Scientist: The target is a thyroglobulin type-1 domain-containing protein from Pseudomonadota.

Target sequence: MKNLVLGMLLMPCLLWASDPQLSEQFITESIIQESIANYPRKCPCPYNLASNGAKCGRRSAYTRQNGYAPLCYSKDVTPAMIQGWKKRHLTNKPIQ

Starting nanobody, numbered sequentially along the chain: QVQLQESGGGLVQAGGSLRLSCVASGRTEGLTMMVWFRQAPGKERKFVAAILNSLIEYAESVKGRFTISRDNAKNTVHLQMNSLKPEDTAVYYCHSWDLKTGDQYWGKGTQVTVSS

Colleague: All the structures and outcomes here are computed by structure prediction, and none comes from a binding measurement.

Scientist: With the starting nanobody as the reference, the first design changes L to P at position 99 in CDR3. The leucine rests against target Q33 and E34. What happens?

Colleague: The calculation sees little difference, so the reference stays. Proline contacts target E34 and A37, and its backbone hydrogen-bonds to N38, while binder L55 loses touch with target E29. These gains and losses may roughly cancel.

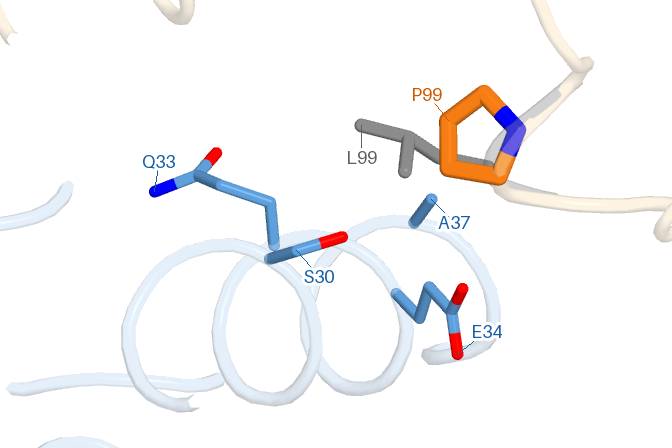
L to P at position 99 near target S30, Q33, E34 and A37, with the old side chain gray, the new one orange and target residues blue. The close-ups each come from a single predicted structure, whose polar contacts are dashed; a bond that most other predictions lack is treated as absent in the text.

Scientist: What about A to R at position 50 in CDR2, with Q to I at framework-adjacent position 104 in CDR3? A50 sits against target F26, and Q104 hydrogen-bonds to the backbone of target R88.

Colleague: That is a large predicted loss, and the binder has no reliable placement. Arginine may be too big for the space beside F26, and isoleucine has no side-chain hydrogen bond to offer, but the two effects can't be separated.

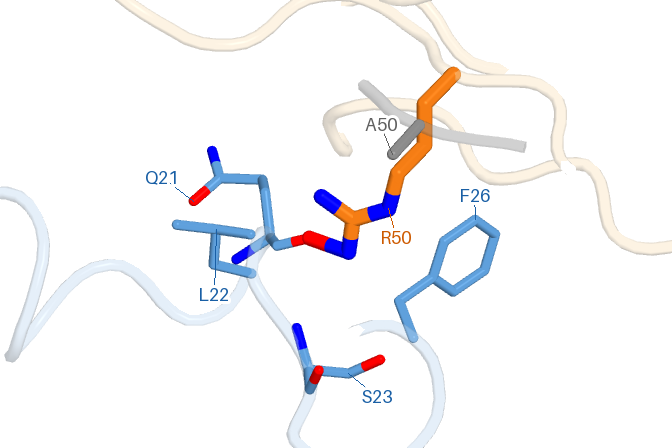
A to R at position 50, with target Q21, L22, S23 and F26.

Scientist: Next come M to H at position 33 in CDR1 and L to Y at position 52 in CDR2. M33 touches target S30, and L52 lies across target F26, E29 and S30.

Colleague: The pair is expected to hurt. The docking becomes uncertain, so there are no new contacts to trust. The rings may fit this helical surface poorly, though either mutation could be responsible.

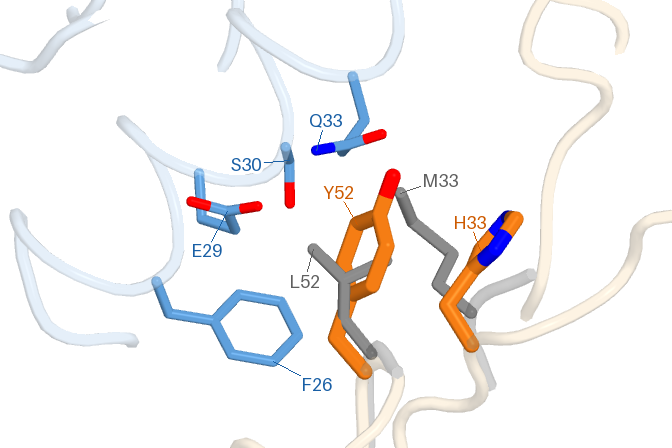
L to Y at position 52 and M to H at position 33, with target F26, E29, S30 and Q33.

Scientist: And A to Y at position 50 alone, where the alanine meets target F26?

Colleague: The modelled interface deteriorates sharply, with no dependable binding arrangement. Here the mutation is isolated. Alanine's methyl group already reaches F26, so I infer that there is little room for a large side chain.

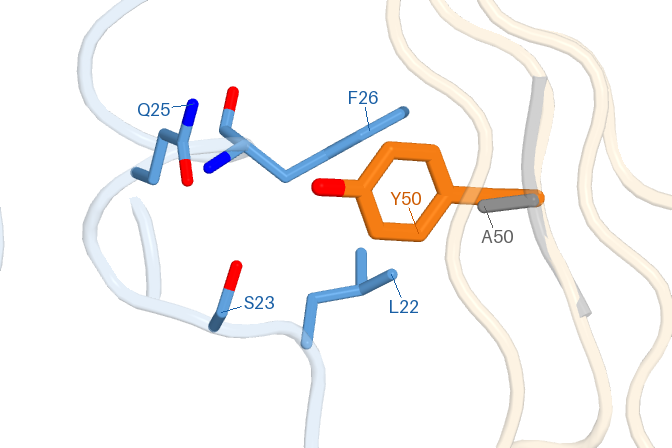
A to Y at position 50, laid onto the earlier design's pose, with target L22, S23, Q25 and F26.

Scientist: Suppose we change E to L at position 57 in CDR2 and L to Y at position 99. E57 hydrogen-bonds to the side chain and backbone of target S23 and lies against S23 and F26. L99 contacts target Q33 and E34.

Colleague: This design is strongly disfavored by the calculation, which cannot settle on a pose. Leucine can't reproduce glutamate's hydrogen bonds, and tyrosine might crowd the helix. Neither explanation is tested separately.

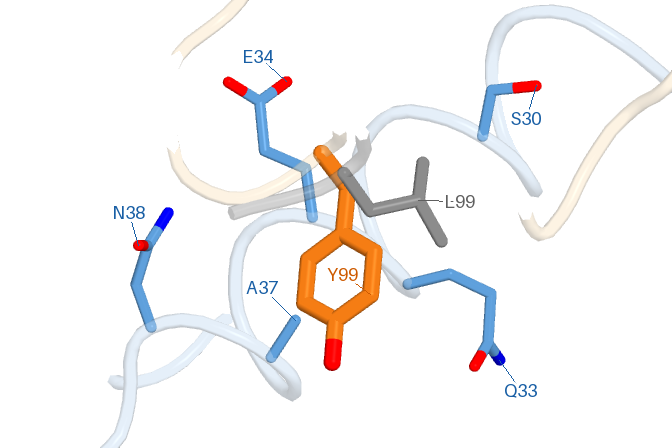
L to Y at position 99, laid onto the earlier design's pose, with target S30, Q33, E34, A37 and N38.

Scientist: How about L to D at position 52, over target F26, E29 and S30, with L to I at position 99, beside target Q33 and E34?

Colleague: It's a predicted loss, again without a trustworthy pose. Aspartate would remove hydrophobic cover from F26 and bring a negative charge near E29. That is a plausible cause, although isoleucine's different branching may also matter.

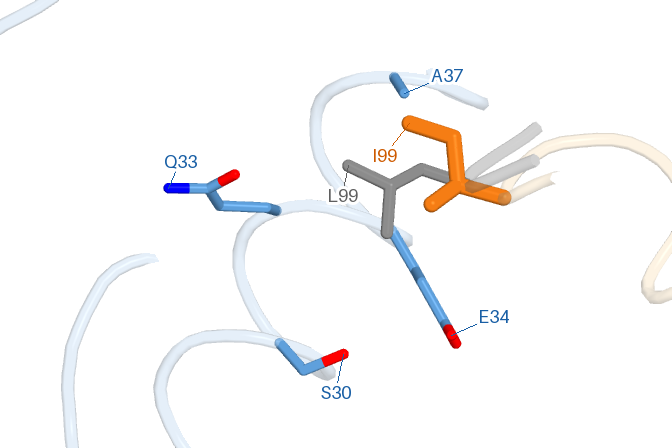
L to I at position 99, with target S30, Q33, E34 and A37.

Scientist: Binder L55, in CDR2, also touches target F26 and E29. What does L to K at position 55 do?

Colleague: It is expected to hurt, and the binder's position becomes uncertain. Lysine could in principle pair with E29, but leucine's compact hydrophobic shape against F26 is probably worth more.

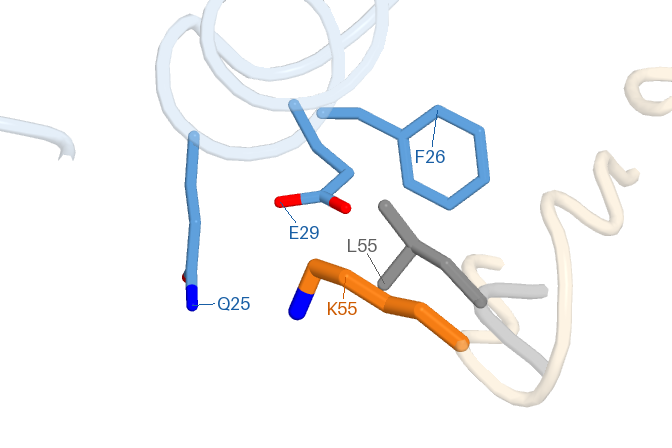
L to K at position 55, with target Q25, F26 and E29.

Scientist: Now take M to Y at position 33 and I to V at position 51 in CDR2. M33 contacts target S30, while I51 only grazes target F26.

Colleague: The prediction is essentially unchanged, and neither is kept. Tyrosine brushes target S30, E34, W85 and H89, valine still grazes F26, and binder L55 loses target E29. The ring seems to find room without fitting closely against anything.

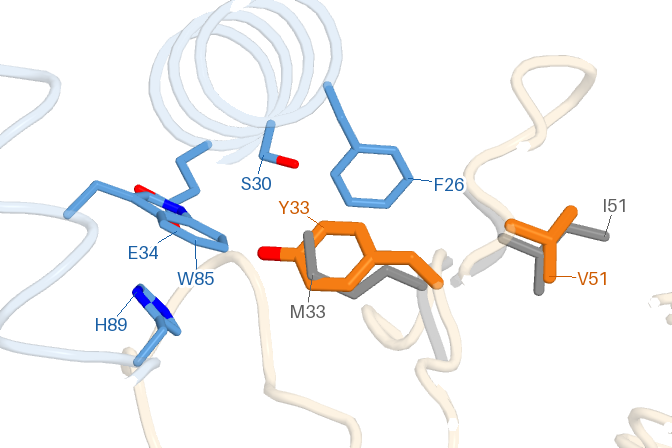
M to Y at position 33 and I to V at position 51, with target F26, S30, E34, W85 and H89.

Scientist: What if we change M to P at position 33, the same methionine that touches target S30?

Colleague: The modelled interface improves greatly, and this becomes the reference. Proline makes no lasting contact with the target. Elsewhere, binder V35 meets target L22 and the backbone of binder K100 hydrogen-bonds to target N38, while binder W106 leaves target I95. The benefit looks indirect: proline restricts the backbone and may hold CDR1 in a shape that seats the other residues better.

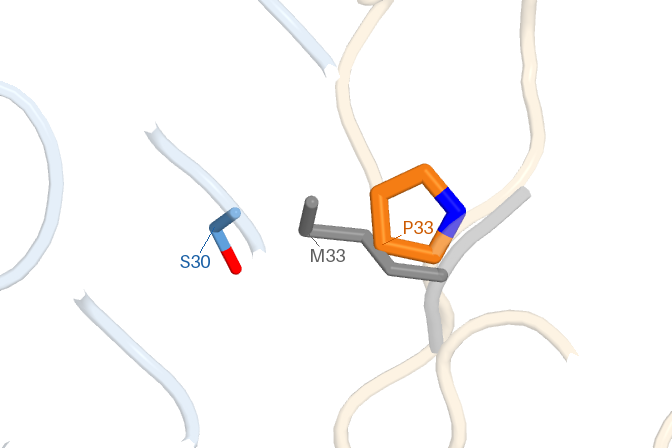
M to P at position 33, with target S30.

Scientist: On that background, we have I to V at position 51 and G to R at position 102 in CDR3. I51 skims target F26, and G102 has no consistent contact.

Colleague: That's a predicted gain, and both mutations enter the reference. Valine still only skims F26. Binder V35 now reaches F26 too, and binder H95 hydrogen-bonds to target H89. Arginine lands near target R88, a like charge, so its surroundings don't readily explain the result. Acidic target E34 may offset the repulsion, but neither mutation can take the credit alone.

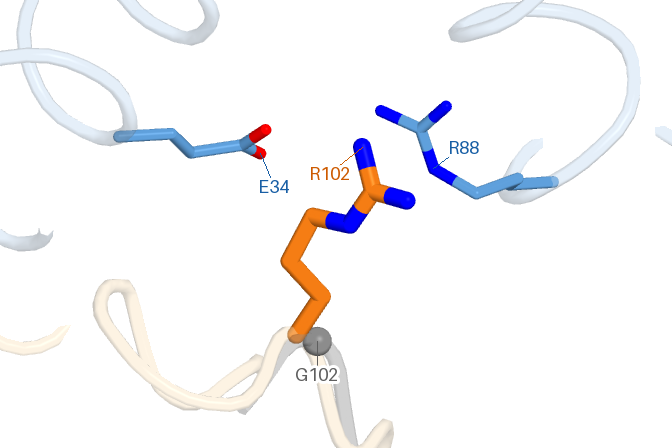
G to R at position 102, with target E34 and R88.

Scientist: Then V to M at position 51 and N to Y at position 53, both in CDR2? V51 has a glancing contact with target F26, and N53 with target Q33.

Colleague: The pair is favored by the calculation and carried forward. Tyrosine lies against Q33, methionine remains marginal at F26, and binder L99 loses a backbone hydrogen bond to target N38. A broad ring covering the glutamine is a plausible source of the gain, although methionine could contribute within the binder.

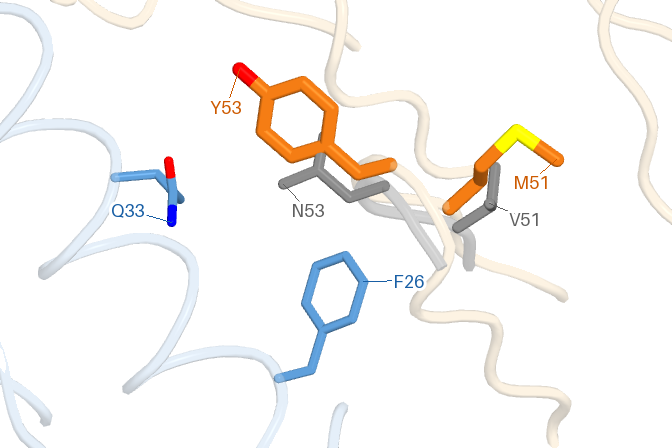
N to Y at position 53 and V to M at position 51, with target F26 and Q33.

Scientist: What of L to F at position 52 by itself? The leucine still covers target F26, E29 and S30.

Colleague: It is expected to hurt badly. Phenylalanine keeps those contacts and reaches target Q33, which binder L99 gives up. Binder E57 gains target F26, and L99 regains its backbone bond to N38. The added contacts don't explain a loss; perhaps the rigid ring disturbs a fit that suits leucine.

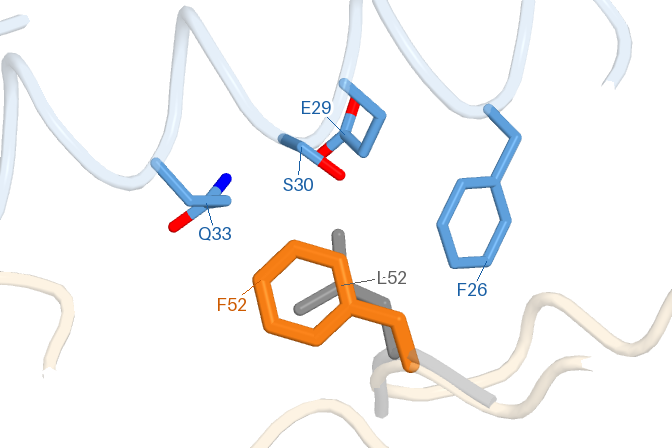
L to F at position 52, with target F26, E29, S30 and Q33.

Scientist: Consider A to V at position 50 with E to I at position 57. A50 meets target F26, and E57 touches and hydrogen-bonds to target S23.

Colleague: The predicted loss is large. Valine still meets F26, while isoleucine lies against target Q25 and F26 without the bonds to S23. Binder W97 also gains F26, and R102 touches target R88. Crowding at 50, lost polar anchoring at 57, or both could account for it.

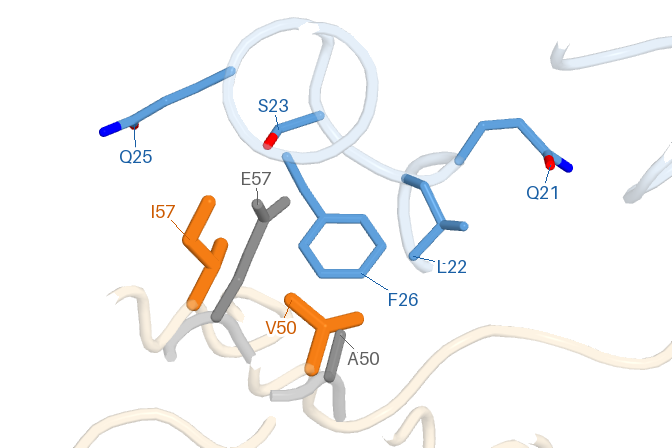
E to I at position 57 and A to V at position 50, with target Q21, L22, S23, Q25 and F26.

Scientist: In CDR3, K100 touches target A37 and hydrogen-bonds through its backbone to target N38. What about K to S at position 100?

Colleague: The modelled interface is about as good as before, so lysine stays. Serine preserves both interactions, suggesting that backbone placement matters here more than side-chain length or charge.

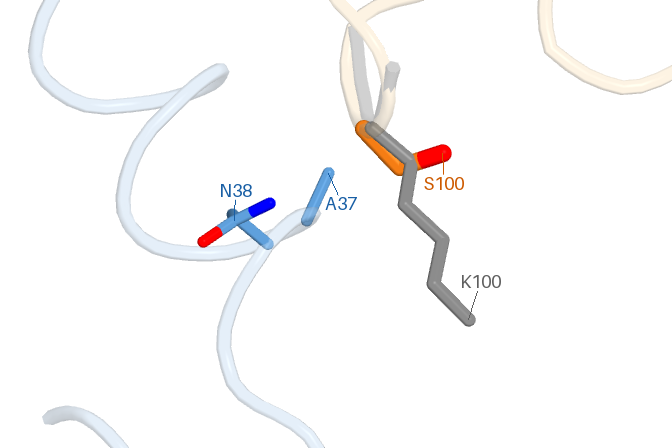
K to S at position 100, with target A37 and N38.

Scientist: Next are L to Q at position 52 and L to W at position 55. Both leucines contact target F26 and E29, and L52 also touches S30.

Colleague: Together they are heavily disfavored. Glutamine keeps F26 and S30, and tryptophan lies on Q25 and F26, so neither touches E29. Binder R45 gains a hydrogen bond to the backbone of target T91, but W97 loses the one it has in the reference to target E34. The changed shape and polarity probably spoil the fit along the helix.

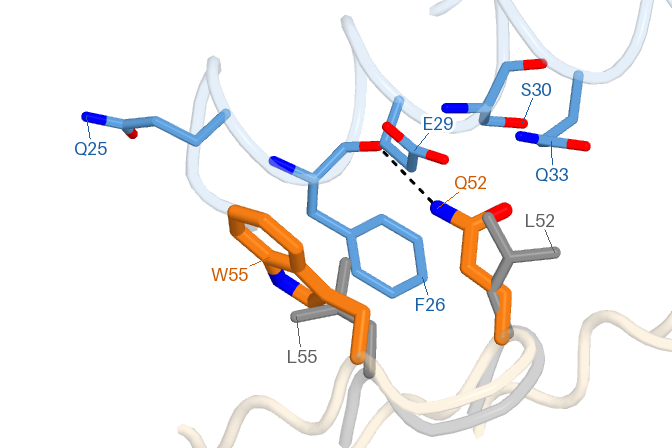
L to Q at position 52 and L to W at position 55, with target Q25, F26, E29, S30 and Q33.

Scientist: And L to F at position 55, beside target F26 and E29, combined with L to P at position 99, beside target Q33 and E34?

Colleague: The modelled interface deteriorates markedly. Phenylalanine trades E29 for Q25, and proline again contacts E34, A37 and N38. Binder W97 loses its hydrogen bond to E34, and K100 its bond to N38. Proline was neutral earlier, which casts suspicion on phenylalanine, but that was in a different reference.

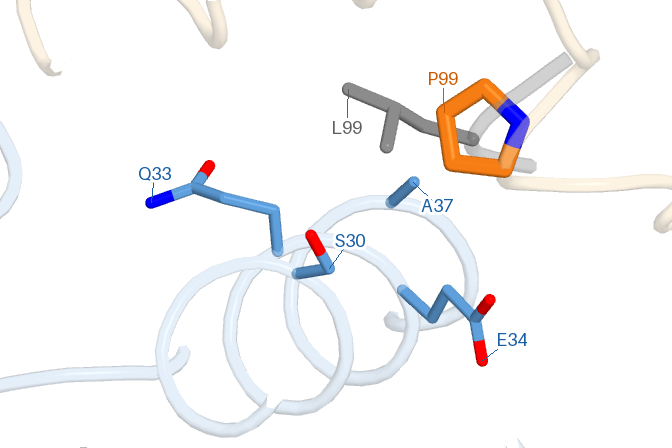
L to P at position 99, with target S30, Q33, E34 and A37.

Scientist: What happens with E to S at position 57 and H to Y at position 95 in CDR3? E57 hydrogen-bonds to target S23, and H95 to target H89.

Colleague: There's no clear predicted change, and the reference stands. Serine keeps the bond to the S23 backbone and touches F26, while tyrosine keeps the bond to H89. Binder L55 gains target Q25, and Q104 loses target H89. Retaining a hydrogen bond at each site may be enough.

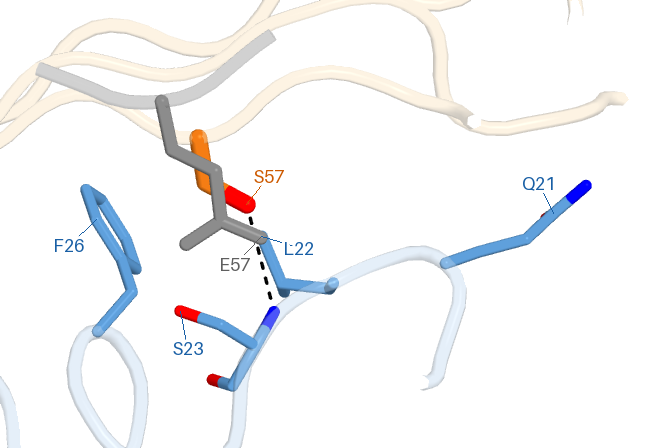
E to S at position 57, with target Q21, L22, S23 and F26.

Scientist: How does Q to L at position 104 fare? The glutamine hydrogen-bonds to the backbone of target R88 and rests on H89.

Colleague: The calculation rates it about level, so it isn't adopted. Leucine lies against R88 and H89, and binder R102 gains close contact with target E34. Nonpolar contact may compensate for the missing hydrogen bond.

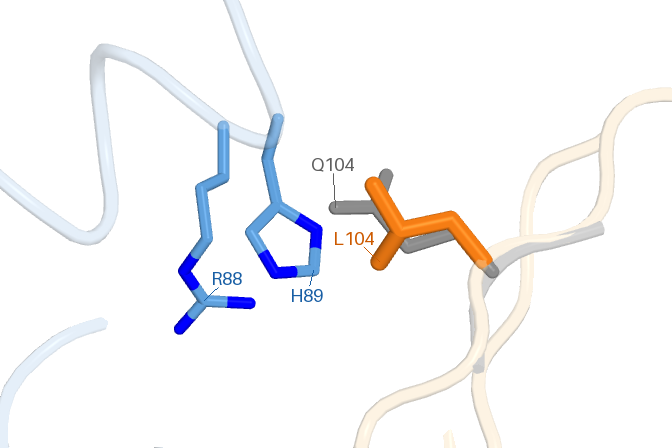
Q to L at position 104, with target R88 and H89.

Scientist: Take L to Y at position 55 and W to Y at position 97 in CDR3. L55 contacts target F26 and E29, while W97 lies against target W85 and H89 and hydrogen-bonds to E34.

Colleague: That brings a steep predicted loss. Y97 keeps those partners and adds a hydrogen bond to W85. Y55 trades E29 for Q25, as the other rings there did. That recurring shift makes position 55 a suspect, though losing tryptophan's larger surface could also matter.

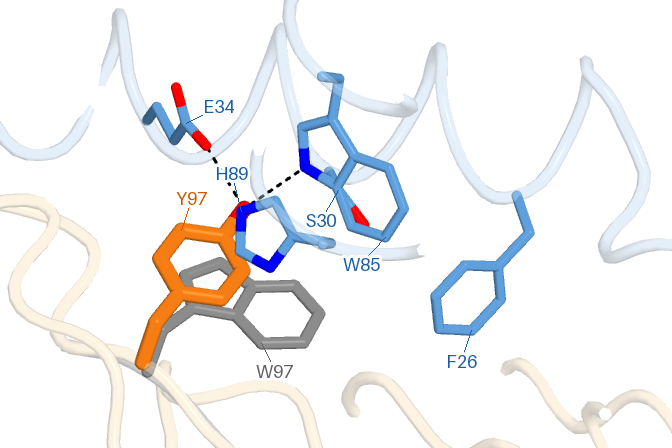
W to Y at position 97, with target F26, S30, E34, W85 and H89.

Scientist: Which design comes out best overall?

Colleague: The one with P33, M51, Y53 and R102. It is strongly favored over the start, and its interface is predicted with confidence.

Its sequence is: QVQLQESGGGLVQAGGSLRLSCVASGRTEGLTPMVWFRQAPGKERKFVAAMLYSLIEYAESVKGRFTISRDNAKNTVHLQMNSLKPEDTAVYYCHSWDLKTRDQYWGKGTQVTVSS

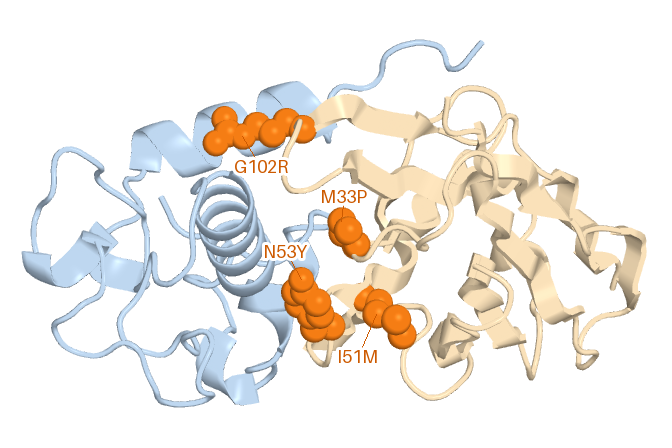
The final complex, with the target pale blue, the binder pale orange and side chains that differ from the start as orange spheres.

Scientist: So what does this target want from a binder?

Colleague: The predictions favor a close hydrophobic fit around target F26, with small A50 and leucines at 52 and 55. Binder V35 and F47 cover target L22, Y53 covers Q33, and a hydrogen-bonding residue at 57 holds S23. Proline at 33 is favored, apparently for shaping the binder.

In CDR3, they favor keeping W97 against target W85 and H89 and bonded to E34, with a hydrogen-bonding side chain at 95 for H89. R102 forms a salt bridge with E34 in the final model, despite nearby R88. Position 100 tolerates serine, and 104 tolerates leucine.

Single mutations argue against a large ring at 50, phenylalanine at 52 and lysine at 55. Paired mutations also caution, less firmly, against polar residues at 52, rings at 55 and purely hydrophobic residues at 57.